A minibinder against a gp53-like domain-containing protein from Megamonas funiformis

The starting design was an 88-residue minibinder with three helices and one strand, set against a gp53-like domain-containing protein from Megamonas funiformis.

Target sequence: MQQKVPIIISLLLVSKQWGSGDGYDGANPSWYSFPIAFPSACYQVVTNGKGNGYGAKDGNSCGACNWNTKQVQLYSNDGTKPVNYIAIGK

Starting design: NNLFSKEAMELMQSIMQEIAEALASSEDKGGEAIVDLSKSEVEFLMTFVDNAMKMFMKADPKNKDIYKEIGKEYKSVLRKARKIVDAN

Folding the sequences together gives this model.
């Protein structure tokens, strides 16, 4: 294990949130809270899914379909699937 | 490099937990805190930020300049951190 040294960290480094949730198939996919709410905006969410957008009819699509400062909505159109995400905001 | 691999996600969660705890302890100091990081953690963060910004710019190109600026700010902090860990 390498020796650790103290590093000064600013609030700027919390502008990204990481997490996971289940993407649900259906008319009203579930919402998941970010670990820390963004003070002003969530600009974008990227996921490990190959999403074609919420409501797409082709299979194996999952991802994020909506978000705000506090939460992200995760979908799947072929059964419930785990979705990992990275969100960016300020 | 896969930002969403189990190894990458677990390491990011560990680092972010340390950062969140340090920031919570430093509320009175304008949101600056001291976090203990190893050389390998600093290198991981630099690579992760580069890859994450590329994904955000591809997903949302009209905010590309915002993501470039956020990435620069992150890398500025991390370059200073790299100098410190390299000195030890």

The binder's strand paired with the target's Val5 to Ile9 through backbone hydrogen bonds. Its opening loop and first two helices covered a largely hydrophobic face that included the target's Trp18, Val46, Ile86 and Ile88, while helix 3 ran past target Tyr43, Leu13 and Ile7. All structures and binding effects here were computed, not measured. Each round changed the binder and was compared with the baseline, the best design up to then.

Round 1 tried Ala33Ile/Leu37Arg, and the predicted effect was strongly negative. These strand residues had hydrogen-bonded to the backbone of target Ile9 and Val5, respectively, and Leu37 had also rested against Ile7. The variant had no reliable placement. A charge beside Ile7 may have been costly, though the added bulk at position 33 could also have mattered.

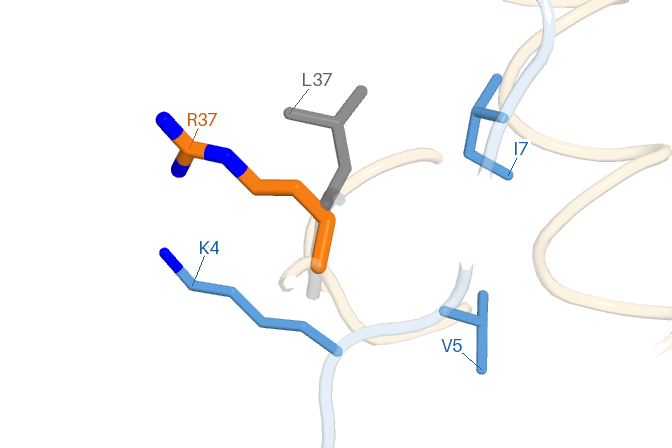
Leu37Arg overlaid on the earlier pose near target Lys4, Val5 and Ile7, with the old side chain gray, the new one orange and target residues blue. Only one of the repeated predictions is pictured each time, with dashes for its possible hydrogen bonds; the text follows the consensus of the predictions, so the two can differ.

With Tyr74Gln in round 2, the modelled interface improved. In helix 3, the tyrosine had lain against target Leu13 and Lys16, hydrogen-bonding to Ser15 and the Leu13 backbone. Glutamine touched Leu12 and Leu13 and bonded to Ser15, Lys16 and the Leu12 backbone. Its flexible amide, both donor and acceptor, probably suited these polar groups better. This became the baseline.

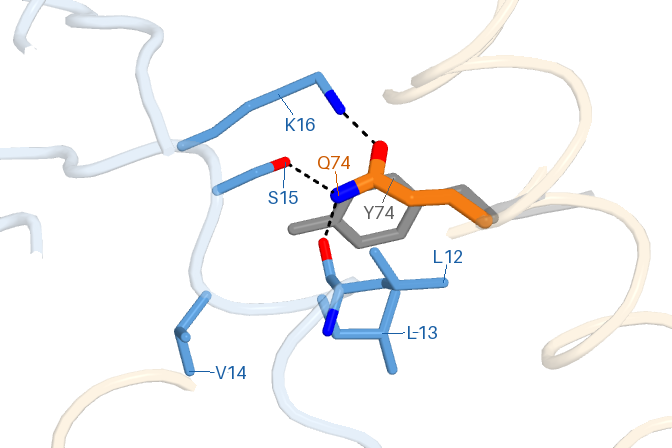
Tyr74Gln beside target Leu12 to Lys16.

Round 3 brought Asp60Leu/Ile66Glu, and the modelled interface deteriorated sharply. Asp60, in the loop after helix 2, had met target Gln44, and Ile66 in helix 3 had leaned on Tyr43. No dependable binding mode remained, perhaps because a hydrophobic group now faced an amide and a charge faced an aromatic ring.

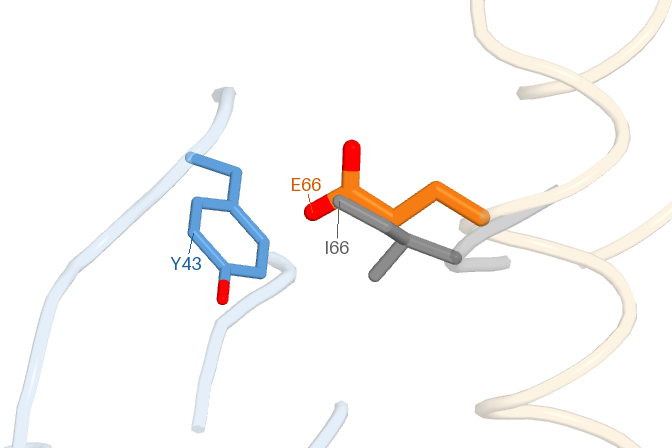
Ile66Glu next to target Tyr43.

Phe4Asn/Leu37Tyr, in round 4, had a strongly negative predicted effect. Phe4 in the opening loop had nestled among target Val46 to Asn48 and Asn84 to Ile86. A small polar residue would fill that site poorly, and tyrosine might crowd the strand near target Ile7, but the variant's pose was too uncertain to tell.

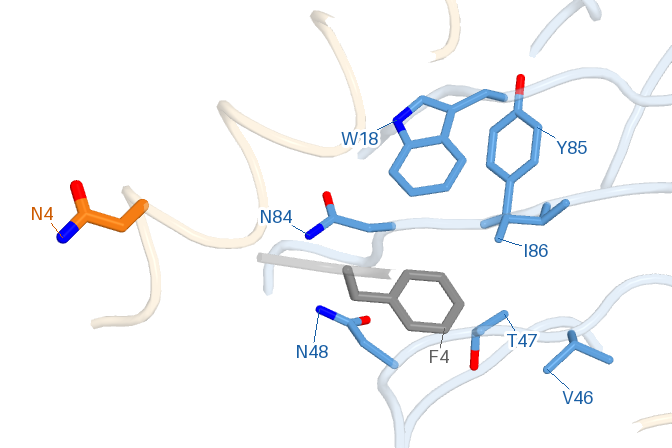
Phe4Asn overlaid on the earlier pose among target Trp18, Val46 to Asn48 and Asn84 to Ile86.

Round 5 introduced Val49Ser/Asp60Asn, and the predicted effect was positive. Val49 in helix 2 had only grazed target Lys16, whereas serine hydrogen-bonded to it. Asn60 merely brushed target Tyr43 and Gln44, loosening the aspartate's contact with Gln44. The new bond was a plausible explanation, although removing a charge may also have helped. Both changes joined the baseline.

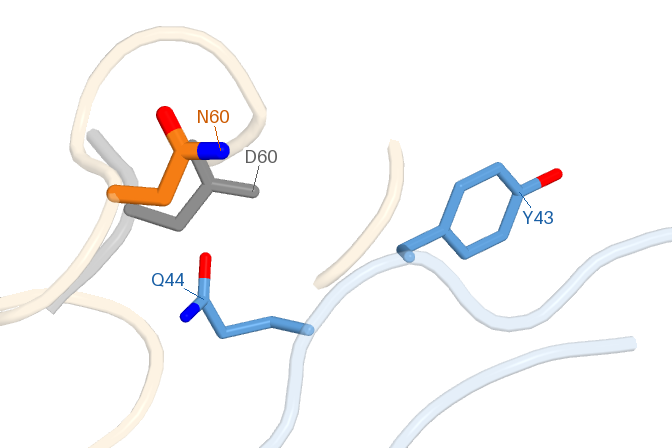
Asp60Asn near target Tyr43 and Gln44.

The modelled interface deteriorated under Phe56Val/Leu78Asp in round 6. From helix 2, Phe56 had spanned target Lys16, Gln44, Val46 and Ile86 to Ile88, but valine reached only Gln44, Val46 and Ile88. In helix 3, Asp78 gave up the leucine's contact with target Leu13. Either loss of hydrophobic cover could have been responsible.

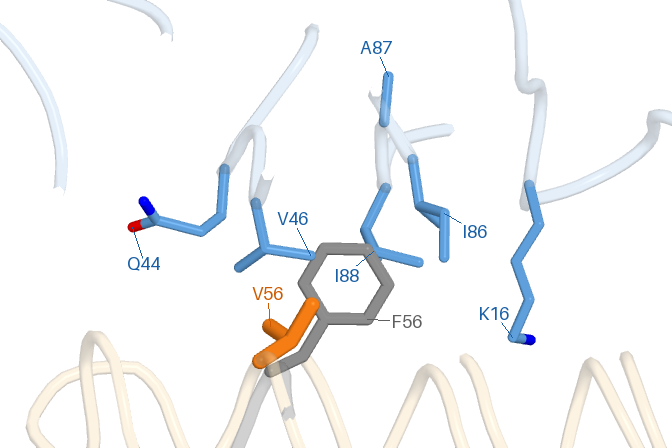
Phe56Val among target Lys16, Gln44, Val46 and Ile86 to Ile88.

For Met16Ile/Val35Asn in round 7, the predicted effect was markedly negative. Met16 in helix 1 had reached target Gln17 and Pro35, while Val35 had paired with the Ile7 backbone and covered Ile9. The variant could not be placed with confidence. Asparagine favors strands less than valine and is polar, and isoleucine lacks methionine's reach, so either may have contributed.

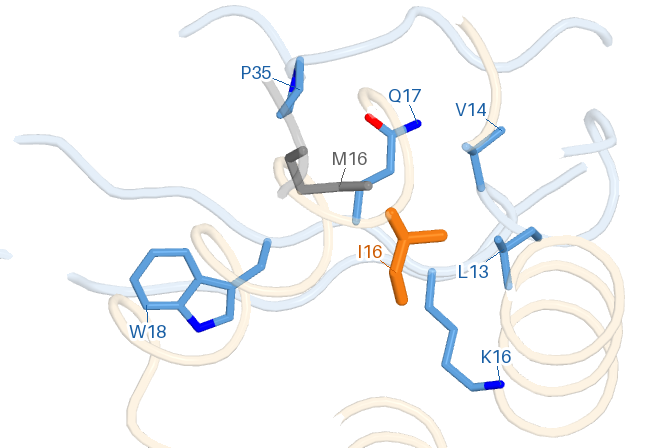
Met16Ile overlaid on the earlier pose near target Leu13, Val14, Lys16 to Trp18 and Pro35.

Round 8 tested Gly31Tyr/Val77Trp, and the predicted effect was neutral. Position 31, just before the strand, went from skimming the target to a backbone bond with its Leu11. In helix 3, Trp77 kept the valine's contact with target Leu13, added Ile7 and Ile9, and bonded to the Ile8 backbone, while binder Leu78 lost Leu13. The extra contacts brought no evident gain, and the baseline stayed.

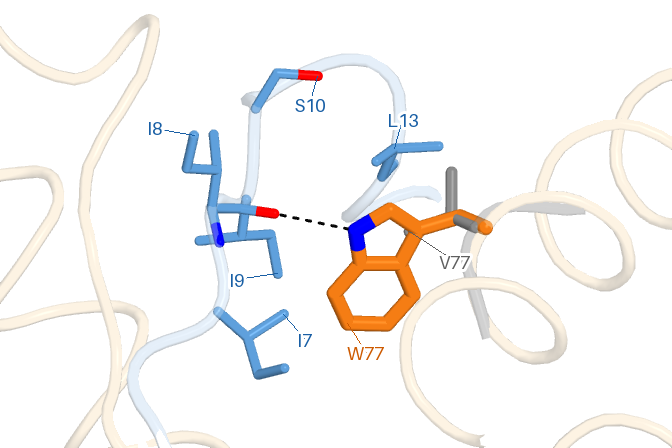
Val77Trp beside target Ile7 to Ser10 and Leu13.

After Asp36Gly/Tyr67Asn in round 9, the modelled interface deteriorated severely. Asp36 in the strand had lain against target Lys4, and Tyr67 in helix 3 against Tyr43 and Ile88. No trustworthy pose emerged. Glycine may have loosened the strand, or asparagine may have left Ile88 poorly covered.

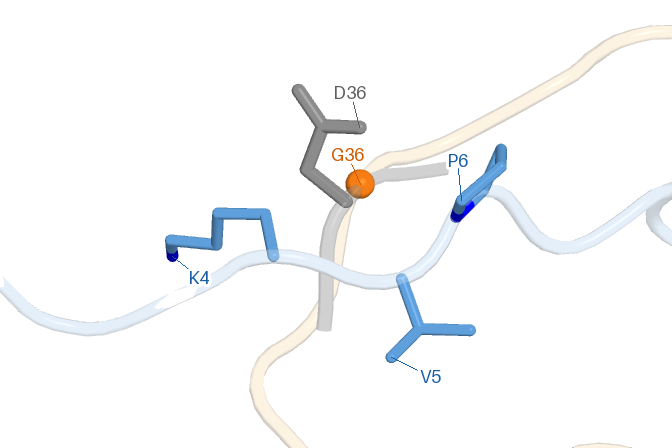
Asp36Gly near target Lys4, Val5 and Pro6.

Round 10 paired Met9Leu/Phe56Leu, with a negative predicted effect. In helix 1, position 9 kept target Trp18 but traded Asn84 for Gly19 and Ser20. Leu56 retained much of the phenylalanine's footprint but missed target Ile86 and Ala87. Valine had missed them too, suggesting that the ring's reach mattered, though neither change was tested alone.

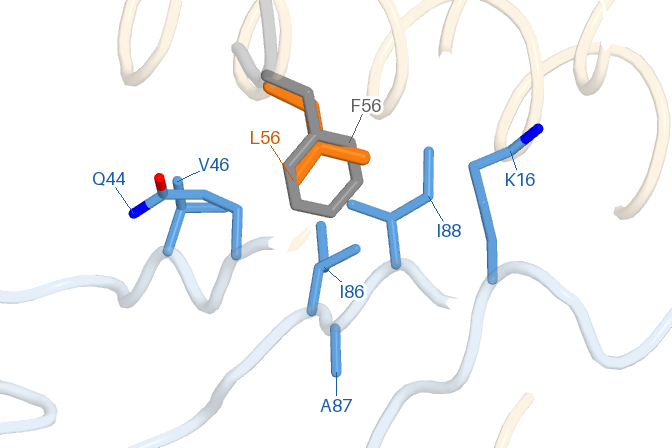
Phe56Leu among target Lys16, Gln44, Val46 and Ile86 to Ile88.

Leu37Arg/Val85Pro followed in round 11, and the modelled interface deteriorated greatly. Both original residues had engaged target Val5, from the strand and the end of helix 3 respectively, and the variant had no credible placement. Proline could have disrupted the helix, but another setback involving Leu37 also suggested that leucine fitted well beside target Ile7.

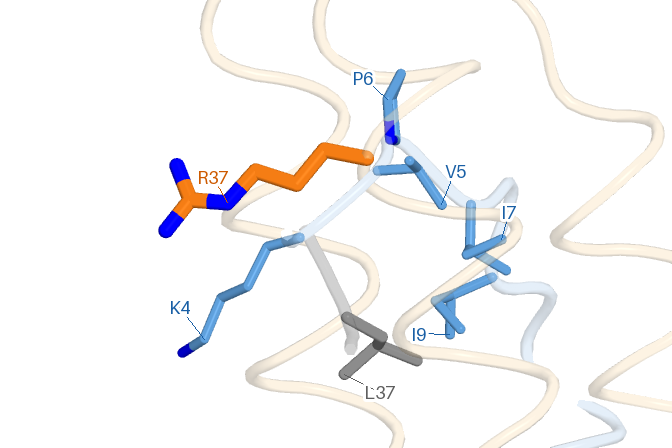
Leu37Arg overlaid on the earlier pose near target Lys4 to Ile7 and Ile9.

In round 12, Glu10Ile/Phe48Tyr left the modelled interface about level. Position 10 in helix 1 had no lasting target contact as either residue. Tyr48 in helix 2 met target Trp18 and Ile86 as phenylalanine had, so the added hydroxyl seemed tolerated. Neither change was kept.

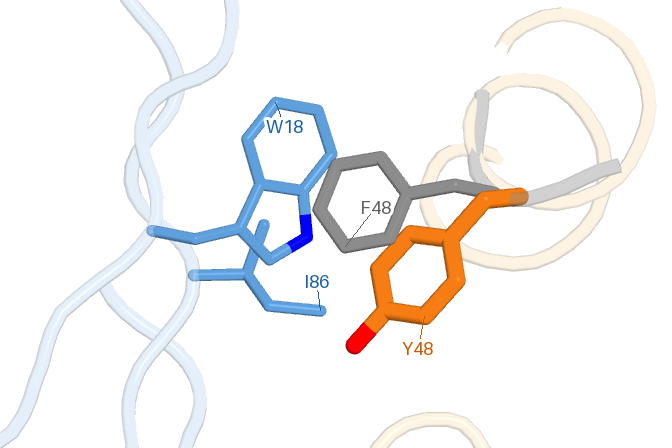
Phe48Tyr against target Trp18 and Ile86.

The predicted effect of Met9Thr/Met53Glu in round 13 was also neutral. Thr9 held target Trp18 but lost Asn84. Met53 in helix 2 had touched target Lys16 and Ile88, whereas glutamate scarcely reached Lys16 and formed no salt bridge. New contacts to Lys16 from binder Ser49 and Gln74 may have compensated. The baseline remained.

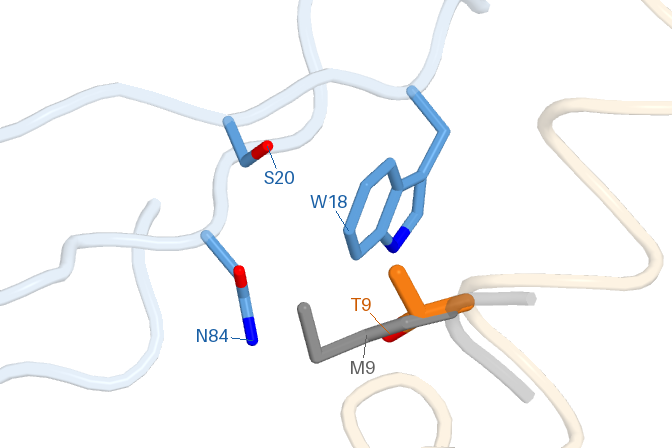
Met9Thr near target Trp18, Ser20 and Asn84.

Round 14 combined Leu23Phe/Tyr67Leu, and the modelled interface held roughly steady. In helix 1, position 23 switched from target Ile36 to Ile9, Ser10 and Leu11. Leu67 kept target Ile88 but lost Tyr43, so a gain and a loss may have cancelled. The pair was not adopted.

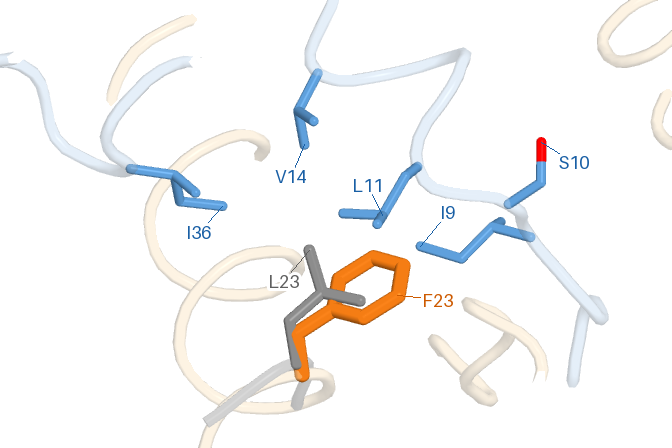
Leu23Phe near target Ile9 to Leu11, Val14 and Ile36.

With Met55Ile/Phe56Asn in round 15, the predicted effect was negative. Ile55 in helix 2 preserved the methionine's contact with target Val46, but Asn56 kept only Ile88 from the phenylalanine's broad patch. As with valine and leucine, a smaller residue here probably left hydrophobic surface uncovered.

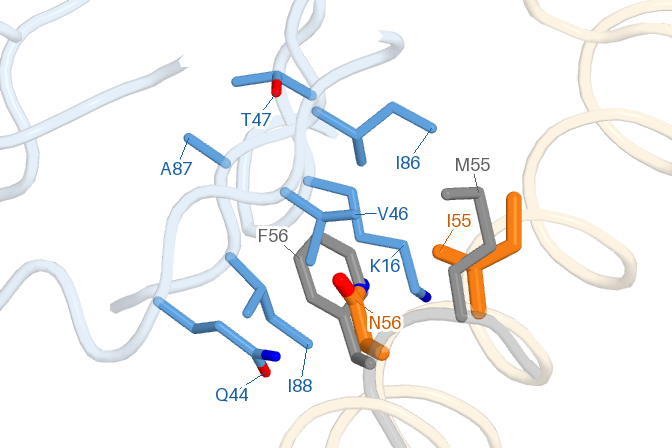
Met55Ile/Phe56Asn among target Lys16, Gln44, Val46, Thr47 and Ile86 to Ile88.

Asp65Glu, in round 16, had a negligible predicted effect. This helix 3 position made no persistent target contact before or after, and the charge was unchanged. The baseline stayed.

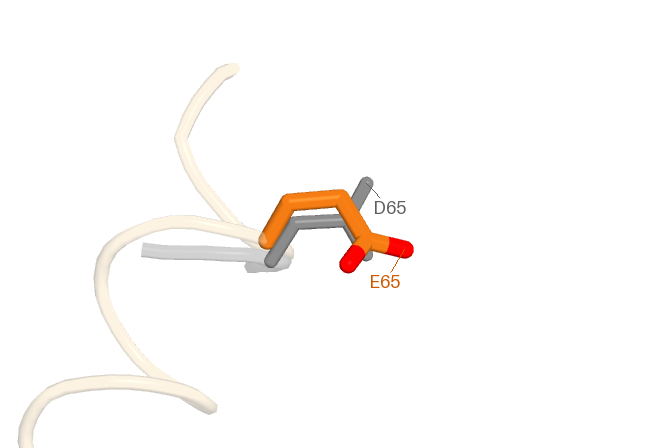
Asp65Glu, with no target residue close enough to be drawn.

Round 17 tried Leu3Val/Leu23Phe, and the modelled interface improved. In the opening loop, Leu3 had rested on target Ile86, while valine only brushed it and Trp18. Phe23 again left target Ile36 for Ile9 to Leu11, and binder Gln13 again bonded to target Ser20. The ring may have helped by covering the end of the target's strand, but it had been neutral alongside Tyr67Leu, so the credit stayed with the pair. Both changes were kept.

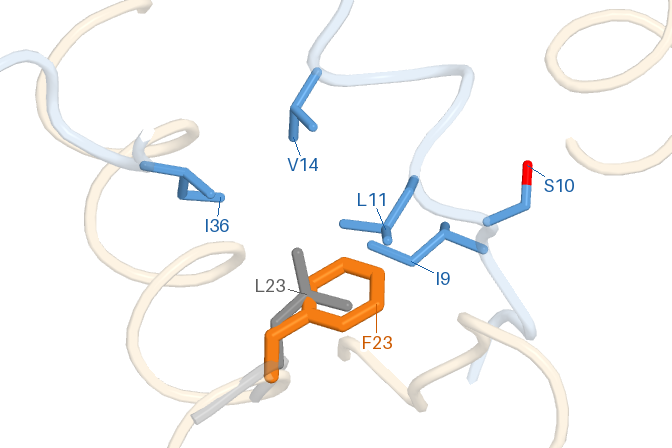
Leu23Phe beside target Ile9 to Leu11, Val14 and Ile36.

That design, carrying Leu3Val/Leu23Phe/Val49Ser/Asp60Asn/Tyr74Gln, was the best overall, with a confidently modelled interface predicted to be far better than the starting one.

Final design: NNVFSKEAMELMQSIMQEIAEAFASSEDKGGEAIVDLSKSEVEFLMTFSDNAMKMFMKANPKNKDIYKEIGKEQKSVLRKARKIVDAN

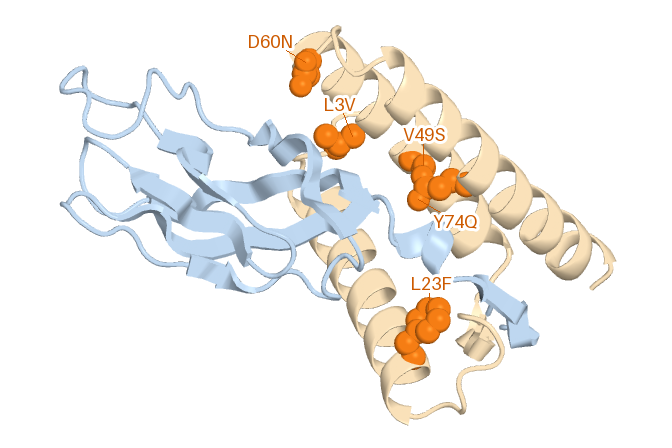
The final complex, with the target pale blue, the binder pale orange and side chains that differ from the start as orange spheres.

The predictions favored a binder strand paired with target Val5 to Ile9, with hydrophobic Val35 and Leu37 covering target Ile9 and Ile7. They favored large aromatic rings at binder positions 4 and 56, over the target's Val46 and Ile86 face, and hydrophobic residues at 66 and 67, near target Tyr43 and Ile88. Around target Lys16 they preferred neutral hydrogen-bonding side chains, clearly for Gln74 and possibly for Ser49. Phe23 and Asn60 each belonged to a favorable pair.

The predictions disfavored variants that shrank Phe4 or Phe56, replaced Leu37, put asparagine or glycine into the strand, or placed charges against hydrophobic patches, although each such change came with a partner that may have shared the cost. Extra contacts alone did not guarantee a predicted gain, and changes at binder positions 10 and 65, away from the interface, appeared to matter little.